Antibody mutations against a Paracoccaceae NUDIX protein

An isoleucine on one strand of the target, a NUDIX domain-containing protein from Paracoccaceae, lies where the heavy-chain loops of an antibody Fv converge. All structures and outcomes here are computed predictions, untested by experiment.

Target sequence: MQYGALCWRVKNGRRQILLITSRETGRWVIPKGWPMEDRTPAGAAAQEAWEEAGVRGDVASVPIGSFLYDKVMSRRKNAVVSLRTRVRVFALKVRALEKDYPERKQRRRRWVSCSKAARLVREPDLAALLRAFEDA

Starting design: VH: EVQLVESGGGLVQPGGSLRLSCATSGFNIGSHIMSWVRQPPGKALEWLGFIGLGNNPGTTEYSASVKGRFSISRDNSQSILYLQMNTLRAEDSATYYCARLGWLTGSFEYWGQGTSVTVSS VL: DIVMTQSPSSLAVSAGEKVTMSCKSSQSLSQGDKTKNYLAWYQQKPGQSPKLLIYWVSKRYSGVPDRFTGSGSGTDFTLTINGVQAEDLAVYYCKQSRGTFTFGGGTKLELK

Folding the sequences together gives this model.
Amino acid sequence: MQYGALCWRVKNGRRQILLITSRETGRWVIPKGWPMEDRTPAGAAAQEAWEEAGVRGDVASVPIGSFLYDKVMSRRKNAVVSLRTRVRVFALKVRALEKDYPERKQRRRRWVSCSKAARLVREPDLAALLRAFEDA
Amino acid sequence: EVQLVESGGGLVQPGGSLRLSCATSGFNIGSHIMSWVRQPPGKALEWLGFIGLGNNPGTTEYSASVKGRFSISRDNSQSILYLQMNTLRAEDSATYYCARLGWLTGSFEYWGQGTSVTVSS
Amino acid sequence: DIVMTQSPSSLAVSAGEKVTMSCKSSQSLSQGDKTKNYLAWYQQKPGQSPKLLIYWVSKRYSGVPDRFTGSGSGTDFTLTINGVQAEDLAVYYCKQSRGTFTFGGGTKLELK
Repeated sequence: MQYGALCWRVKNGRRQILLITSRETGRWVIPKGWPMEDRTPAGAAAQEAWEEAGVRGDVASVPIGSFLYDKVMSRRKNAVVSLRTRVRVFALKVRALEKDYPERKQRRRRWVSCSKAARLVREPDLAALLRAFEDA
Repeated sequence: EVQLVESGGGLVQPGGSLRLSCATSGFNIGSHIMSWVRQPPGKALEWLGFIGLGNNPGTTEYSASVKGRFSISRDNSQSILYLQMNTLRAEDSATYYCARLGWLTGSFEYWGQGTSVTVSS
Repeated sequence: DIVMTQSPSSLAVSAGEKVTMSCKSSQSLSQGDKTKNYLAWYQQKPGQSPKLLIYWVSKRYSGVPDRFTGSGSGTDFTLTINGVQAEDLAVYYCKQSRGTFTFGGGTKLELK
């Protein structure tokens, strides 16, 4: 089980989502990571949003949904080992984006509409969640 | 106007099964977190579980007291929330409410009127 | 699981009096940096479903009269009714939403 942050803002009356690029393939994803011993699930999602996207904001305590993806655990010359991983998603209202943050050299970040975000991500359940969030 | 109306309660034997329905109107059920909460006669409220945004079937969460016996589903096109209850016990006797959970407030903002379930031999 | 303990279990007051009731959690309800506590209060009148009164400790839900106030932080929370009215006859439940959802046992408010 991983925890992810759906980072959002309202600009010109429209809800926008912050997407980031994955480190290896450059795919558009949301910030996410493993549980943290010293934090709640929502707190872990907020920490990943800070580390991966430079986000400061207010994370909701209740998840809005989840999605599955195949996380590559190891690569061998003739095999790839993957773990089917569930990501529980928490909405995070962004107060600020910082210019200096832990993964700034490894990630790009982009504000997009909910519908554009749904078209950019590869996971079907994440896309459905992003579409539903428009009216949530 | 937001409305939630539960149905399907009744008398059932221990070990039996029952499906509750919650008909919704005035909002898009797929854009909200929906939940079930029960209340035994004269006792406190108990949260049972919820189903998240969209039509993601893997988005359910349950309390420890009902996990493995109860399941939540919905039909977004008909605007109906369901609670399937299996392996019923006497302690499952309660009024069952459906509720809309606000993700921002972390709170049950709208409630139905409830439907009564009695598990008795 | 977080245990929510309410006190008193019941109380009786005269109309117009100030009422306070307590809710205590077995663990802190703050999130990370302790800026937000996920504690809510619900009112359940006889024969009715519950209604949300207060969320985030002190924020009144839409349509809730300002005689209802909430306070507290961490593990200790209070609901106050300033000038009880006849329609306030109910059981009041606190509820936490830090990860899971747990209701307290309730405080029954009666009129003398």

Numbering is sequential along each chain. Antibody residues are marked VH or VL, and unmarked residues belong to the target.

That isoleucine is Ile64. At the start, VH Ile33, VH Leu53 and VH Trp103 pack against it, while the light chain lies along Val59, Ser61 and Thr40. Each trial modifies the best design so far and is compared with it.

1. What does VH Leu104Ser + VH Gly106Gln do in CDR-H3? Result: The pair outperforms the starting design in silico and is carried forward. VH Leu104 has no stable contact, whereas serine hydrogen-bonds to Lys93 and packs against it. VH Gly106 only grazes Val62, whereas glutamine reaches Ala60. Polar side chains plausibly suit this edge of the site, though the trial cannot divide the credit.

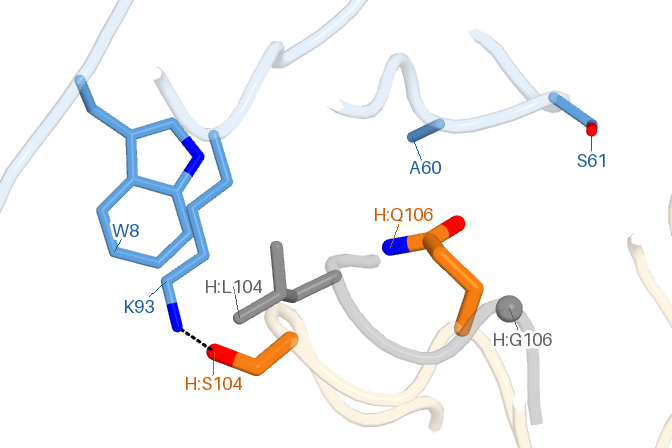
VH Leu104Ser and VH Gly106Gln near Trp8, Ala60, Ser61 and Lys93, with old side chains gray, new ones orange and target residues blue. These views use one predicted model apiece and draw its polar contacts as dashes; some don't hold up in repeat predictions, and the text doesn't count them.

2. How does VL Ser97Ala fare in CDR-L3? Result: It is predicted to bind better and joins the best design so far. Both residues hydrogen-bond to Ser61 through their backbone, so that bond needs no hydroxyl. Elsewhere, VH Gln106 gains a hydrogen bond to the Ser61 backbone and VL Thr35 packs against Arg95. The benefit may come from the loops settling differently.

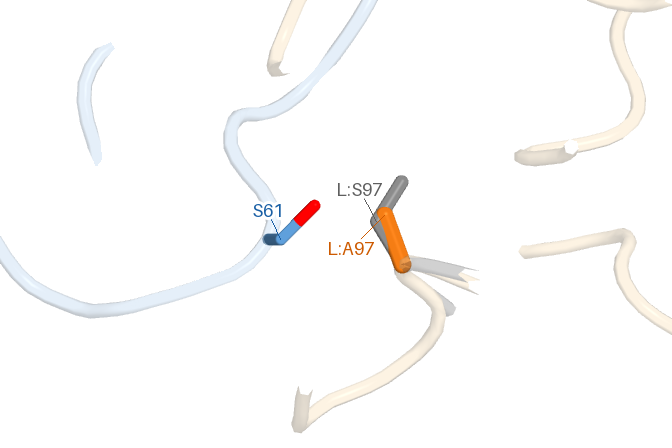
VL Ser97Ala beside Ser61.

3. What happens with VL Lys36Tyr in CDR-L1? Result: Predicted binding is much weaker. The lysine packs against Asp58 and forms a salt bridge with it, but the uncharged tyrosine hardly reaches it. The neighbouring salt bridge from VL Asp33 to Arg95 also disappears, suggesting that charge pairing holds this loop in place.

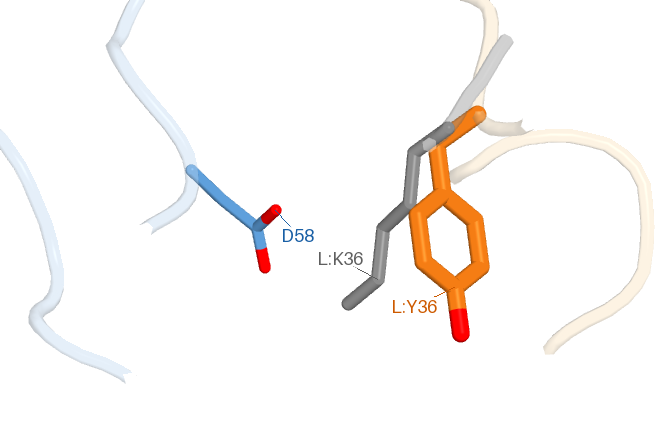
VL Lys36Tyr beside Asp58.

4. What about VL Asp33Tyr, in the same loop? Result: It scores below the best design so far. Tyrosine only brushes Arg56, giving up the salt bridge to Arg95, and VL Thr35 loses its hold on that arginine too. The aspartate sits close to the like-charged Asp58, but its attraction to Arg95 apparently outweighs that cost.

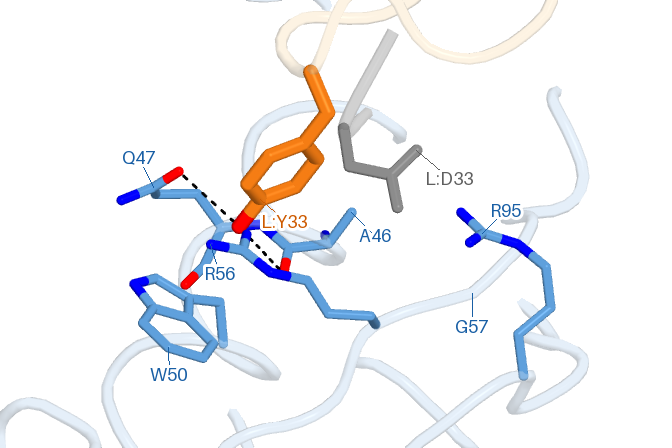
VL Asp33Tyr with Trp50, Arg56, Gly57 and Arg95 among the surrounding residues.

5. How does VH Gly52Leu + VL Asp33Tyr compare? Result: The combination underperforms badly in silico. In CDR-H2, the glycine scarcely meets Ile64, while leucine packs against Pro63, Ile64 and Gly65. However, VH Phe50 leaves Pro63 and VH Trp103 leaves Trp8. The tyrosine again forfeits the Arg95 salt bridge. The drop exceeds that for tyrosine alone, which points to an added cost from leucine.

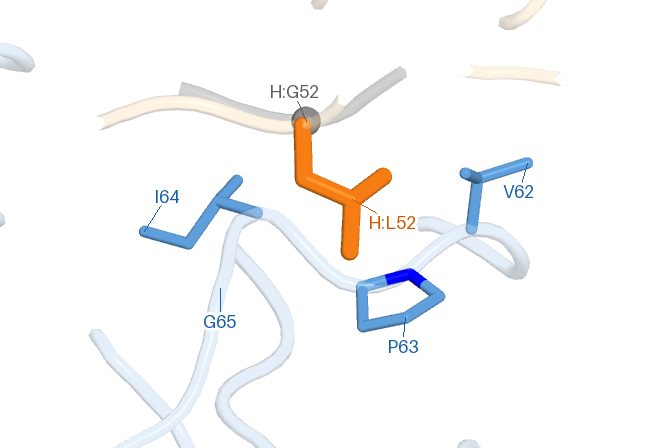
VH Gly52Leu against Val62, Pro63, Ile64 and Gly65.

6. What does VH Gly52Leu do alone? Result: It is predicted to bind far worse. Leucine again lies against the stretch from Pro63 to Gly65, but VH Ser104 stops packing on Lys93 and the distant VL Asp33 loses its salt bridge. Bulk where glycine leaves room probably shifts the antibody, so added packing need not mean a better fit.

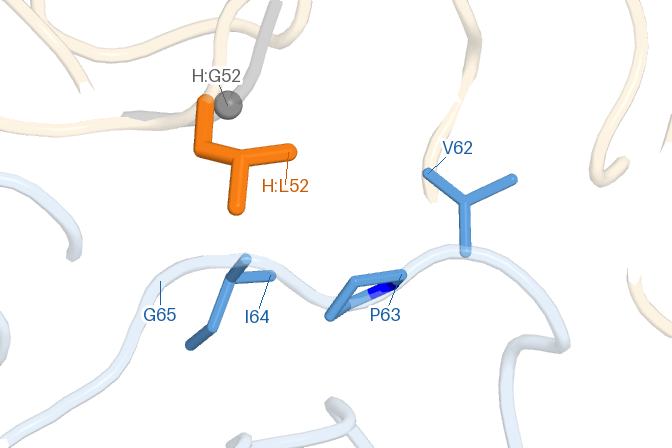
VH Gly52Leu alongside Val62, Pro63, Ile64 and Gly65.

7. What follows from the CDR-H3 reversion VH Gln106Gly? Result: Predicted binding is weaker. Glycine can neither pack on Ala60 nor offer a side-chain hydrogen bond to the Ser61 backbone, and VH Ser104 also lets go of Lys93. This isolates a contribution from the glutamine, which may help steady the whole loop.

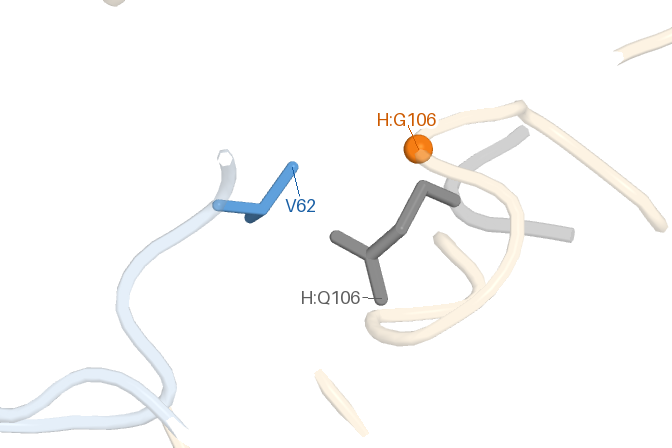
VH Gln106Gly near Val62.

8. Where does VH Gly52Leu + VL Thr35Arg land? Result: The pair scores below the best design so far. Leucine presses against the same stretch as before. In CDR-L1, the threonine hydrogen-bonds to Arg95 and packs against it, while arginine brings a like charge close to it but forms a salt bridge with Asp58. That bridge may explain why the loss is smaller than with leucine alone.

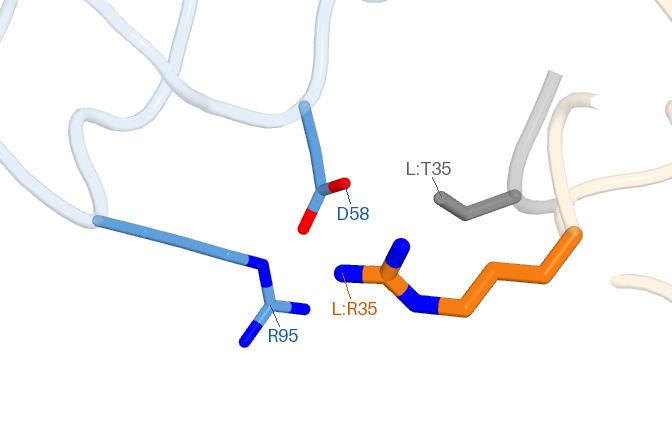
VL Thr35Arg with Asp58 and Arg95.

9. What is the effect of VH Phe108Met + VL Thr35Arg? Result: The design underperforms by a wide margin in silico. Neither residue at VH 108, in CDR-H3, contacts the target consistently, so any effect there is probably indirect. VL Arg35 again replaces a hydrogen bond with a like charge near Arg95, this time without bridging to Asp58. Either mutation could contribute.

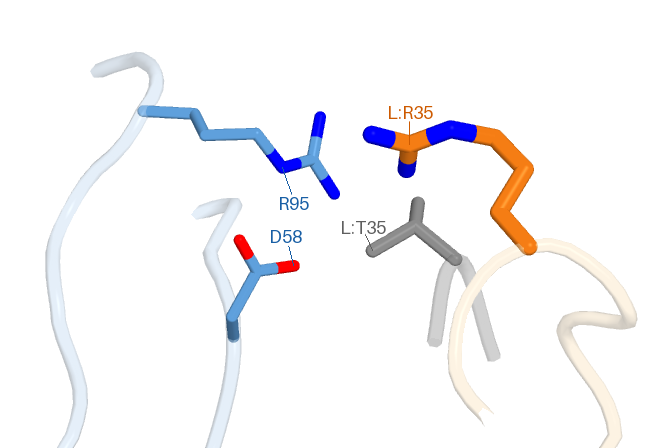
VL Thr35Arg near Asp58 and Arg95.

10. How does VH Leu53Met + VL Ala97Leu perform, in CDR-H2 and CDR-L3? Result: It scores far below the best design so far. Methionine keeps the leucine's backbone hydrogen bond with Ile64 and its packing on Ile64, Ala132 and Phe133. VL Leu97 keeps the backbone bond to Ser61. Elsewhere, VH Gln106 loses its hydrogen bond and VL Arg98 leaves Thr40. The mutated residues' own contacts do not explain the drop, and neither can be singled out.

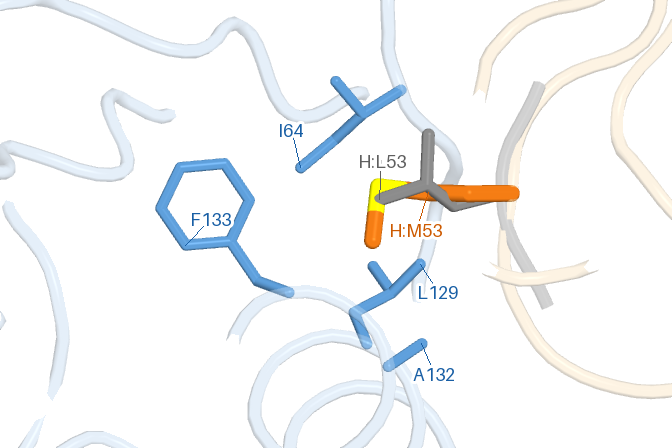
VH Leu53Met among Ile64, Leu129, Ala132 and Phe133.

11. What does VL Thr35Arg do by itself? Result: Predicted binding is far weaker. The arginine still packs against Arg95, but the threonine's hydrogen bond gives way to a meeting of positive charges. VH Trp103 also loses Trp8, and VH Ser104 loses Lys93. Repulsion is a likely cause, and this mutation alone could account for the outcome of trial 9.

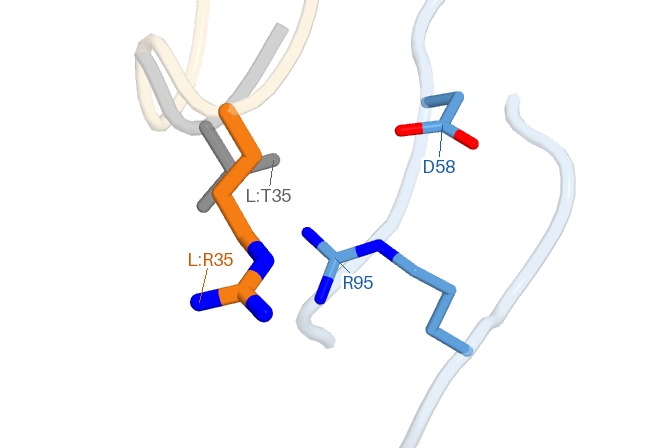
VL Thr35Arg next to Asp58 and Arg95.

12. What comes of VL Gly32Leu + VL Lys36Arg in CDR-L1? Result: The pair scores about level with the best design so far and is not kept. Leucine turns the glycine's faint contacts into packing on Arg39 and Gly43. Arginine preserves the lysine's salt bridge with Asp58, though it approaches Arg95. Beside the tyrosine of trial 3, this suggests that positive charge matters at VL 36, although the paired mutations could mask each other.

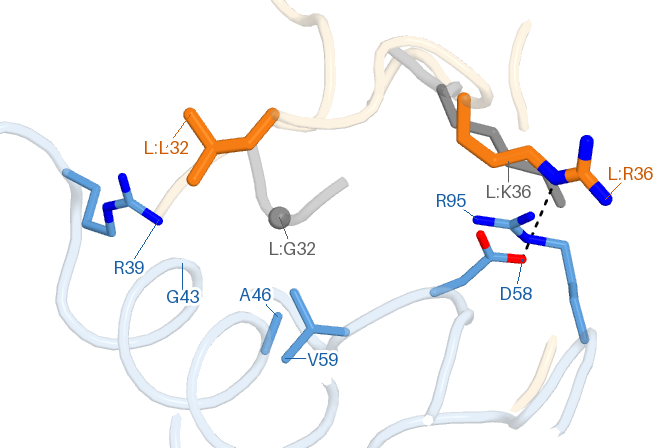
VL Gly32Leu and VL Lys36Arg with Arg39, Gly43, Asp58 and Arg95.

13. How does VL Gly99Leu fare in CDR-L3? Result: Predicted binding is essentially unchanged, and the glycine stays. It lies only loosely against Ser61 and Val62, whereas leucine packs on Thr40. VL Arg98 loses its own contact with Thr40, so one contact seems simply to replace another.

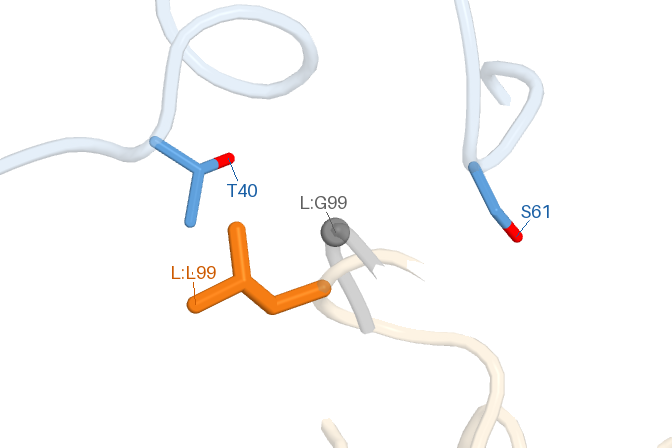
VL Gly99Leu near Thr40 and Ser61.

14. What happens with VH Phe50Pro in CDR-H2? Result: It performs about the same in silico and is not adopted. Phenylalanine covers Val62 and Pro63, while proline touches only Val62. VH Trp47 now meets Val62, and VH Asn56 hydrogen-bonds to the Ser66 backbone. These gains may offset the lost packing and the loss of the VH Gln106 hydrogen bond.

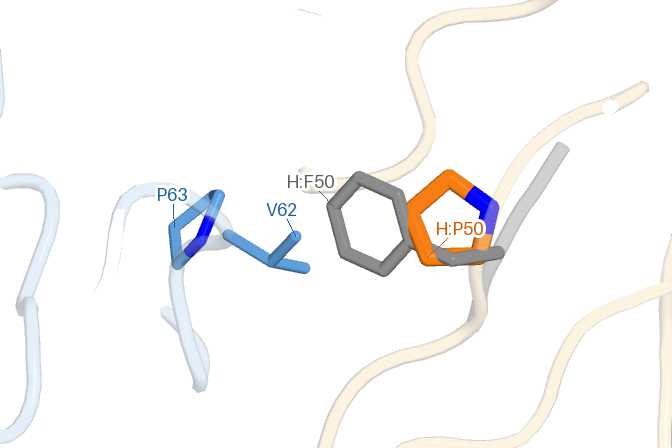
VH Phe50Pro beside Val62 and Pro63.

15. What does VH Gln106Ile do in CDR-H3? Result: It is predicted to bind worse. Isoleucine retains the packing on Ala60, but its side chain cannot hydrogen-bond to the Ser61 backbone. VL Thr35 also loses its bond to Arg95. With glycine and isoleucine both falling short, this position seems to favor polarity as well as reach.

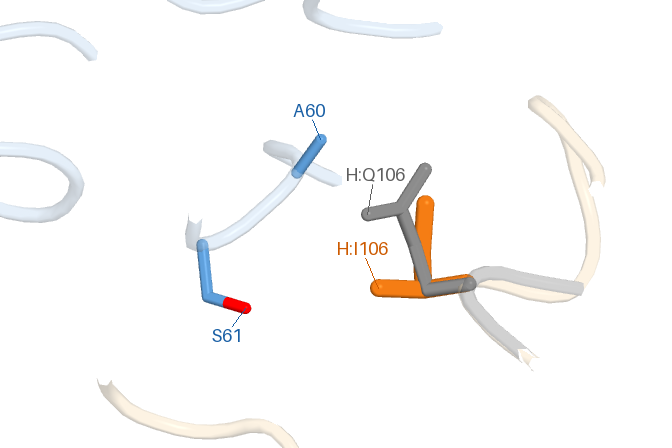
VH Gln106Ile beside Ala60 and Ser61.

The best design overall comes from trial 2 and carries VH Leu104Ser + VH Gly106Gln + VL Ser97Ala. It outperforms the starting design in silico, and its interface is predicted with confidence.

Final design: VH: EVQLVESGGGLVQPGGSLRLSCATSGFNIGSHIMSWVRQPPGKALEWLGFIGLGNNPGTTEYSASVKGRFSISRDNSQSILYLQMNTLRAEDSATYYCARLGWSTQSFEYWGQGTSVTVSS VL: DIVMTQSPSSLAVSAGEKVTMSCKSSQSLSQGDKTKNYLAWYQQKPGQSPKLLIYWVSKRYSGVPDRFTGSGSGTDFTLTINGVQAEDLAVYYCKQARGTFTFGGGTKLELK

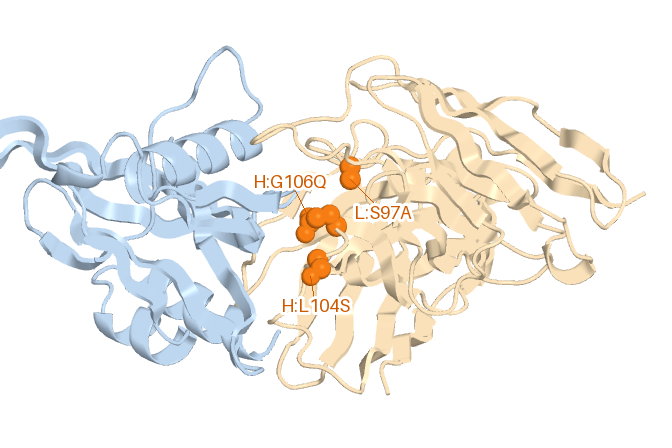
The final complex, with the target pale blue, the antibody pale orange and side chains that differ from the start as orange spheres.

What does this target want from a binder? The predictions favor a hydrophobic core surrounded by well-matched polar contacts. VH Ile33, VH Leu53 and VH Trp103 cover Ile64, with the tryptophan also reaching Trp8, Ala91 and Phe133, though none of them is varied alone. Beside this core, the models prefer glycine at VH 52, glutamine at VH 106 and alanine at VL 97. VH Ser104 supplies a hydrogen bond to Lys93, but its separate value is untested.

At Asp58 and Arg95, the predictions favor a positive side chain at VL 36, an acidic one at VL 33 and a small, neutral hydrogen-bonding one at VL 35. VH 50 and VL 99 appear more tolerant. The changes to avoid are bulk at VH 52, arginine at VL 35, and trading the CDR-L1 salt bridges or the VH 106 amide for aromatic or hydrophobic side chains.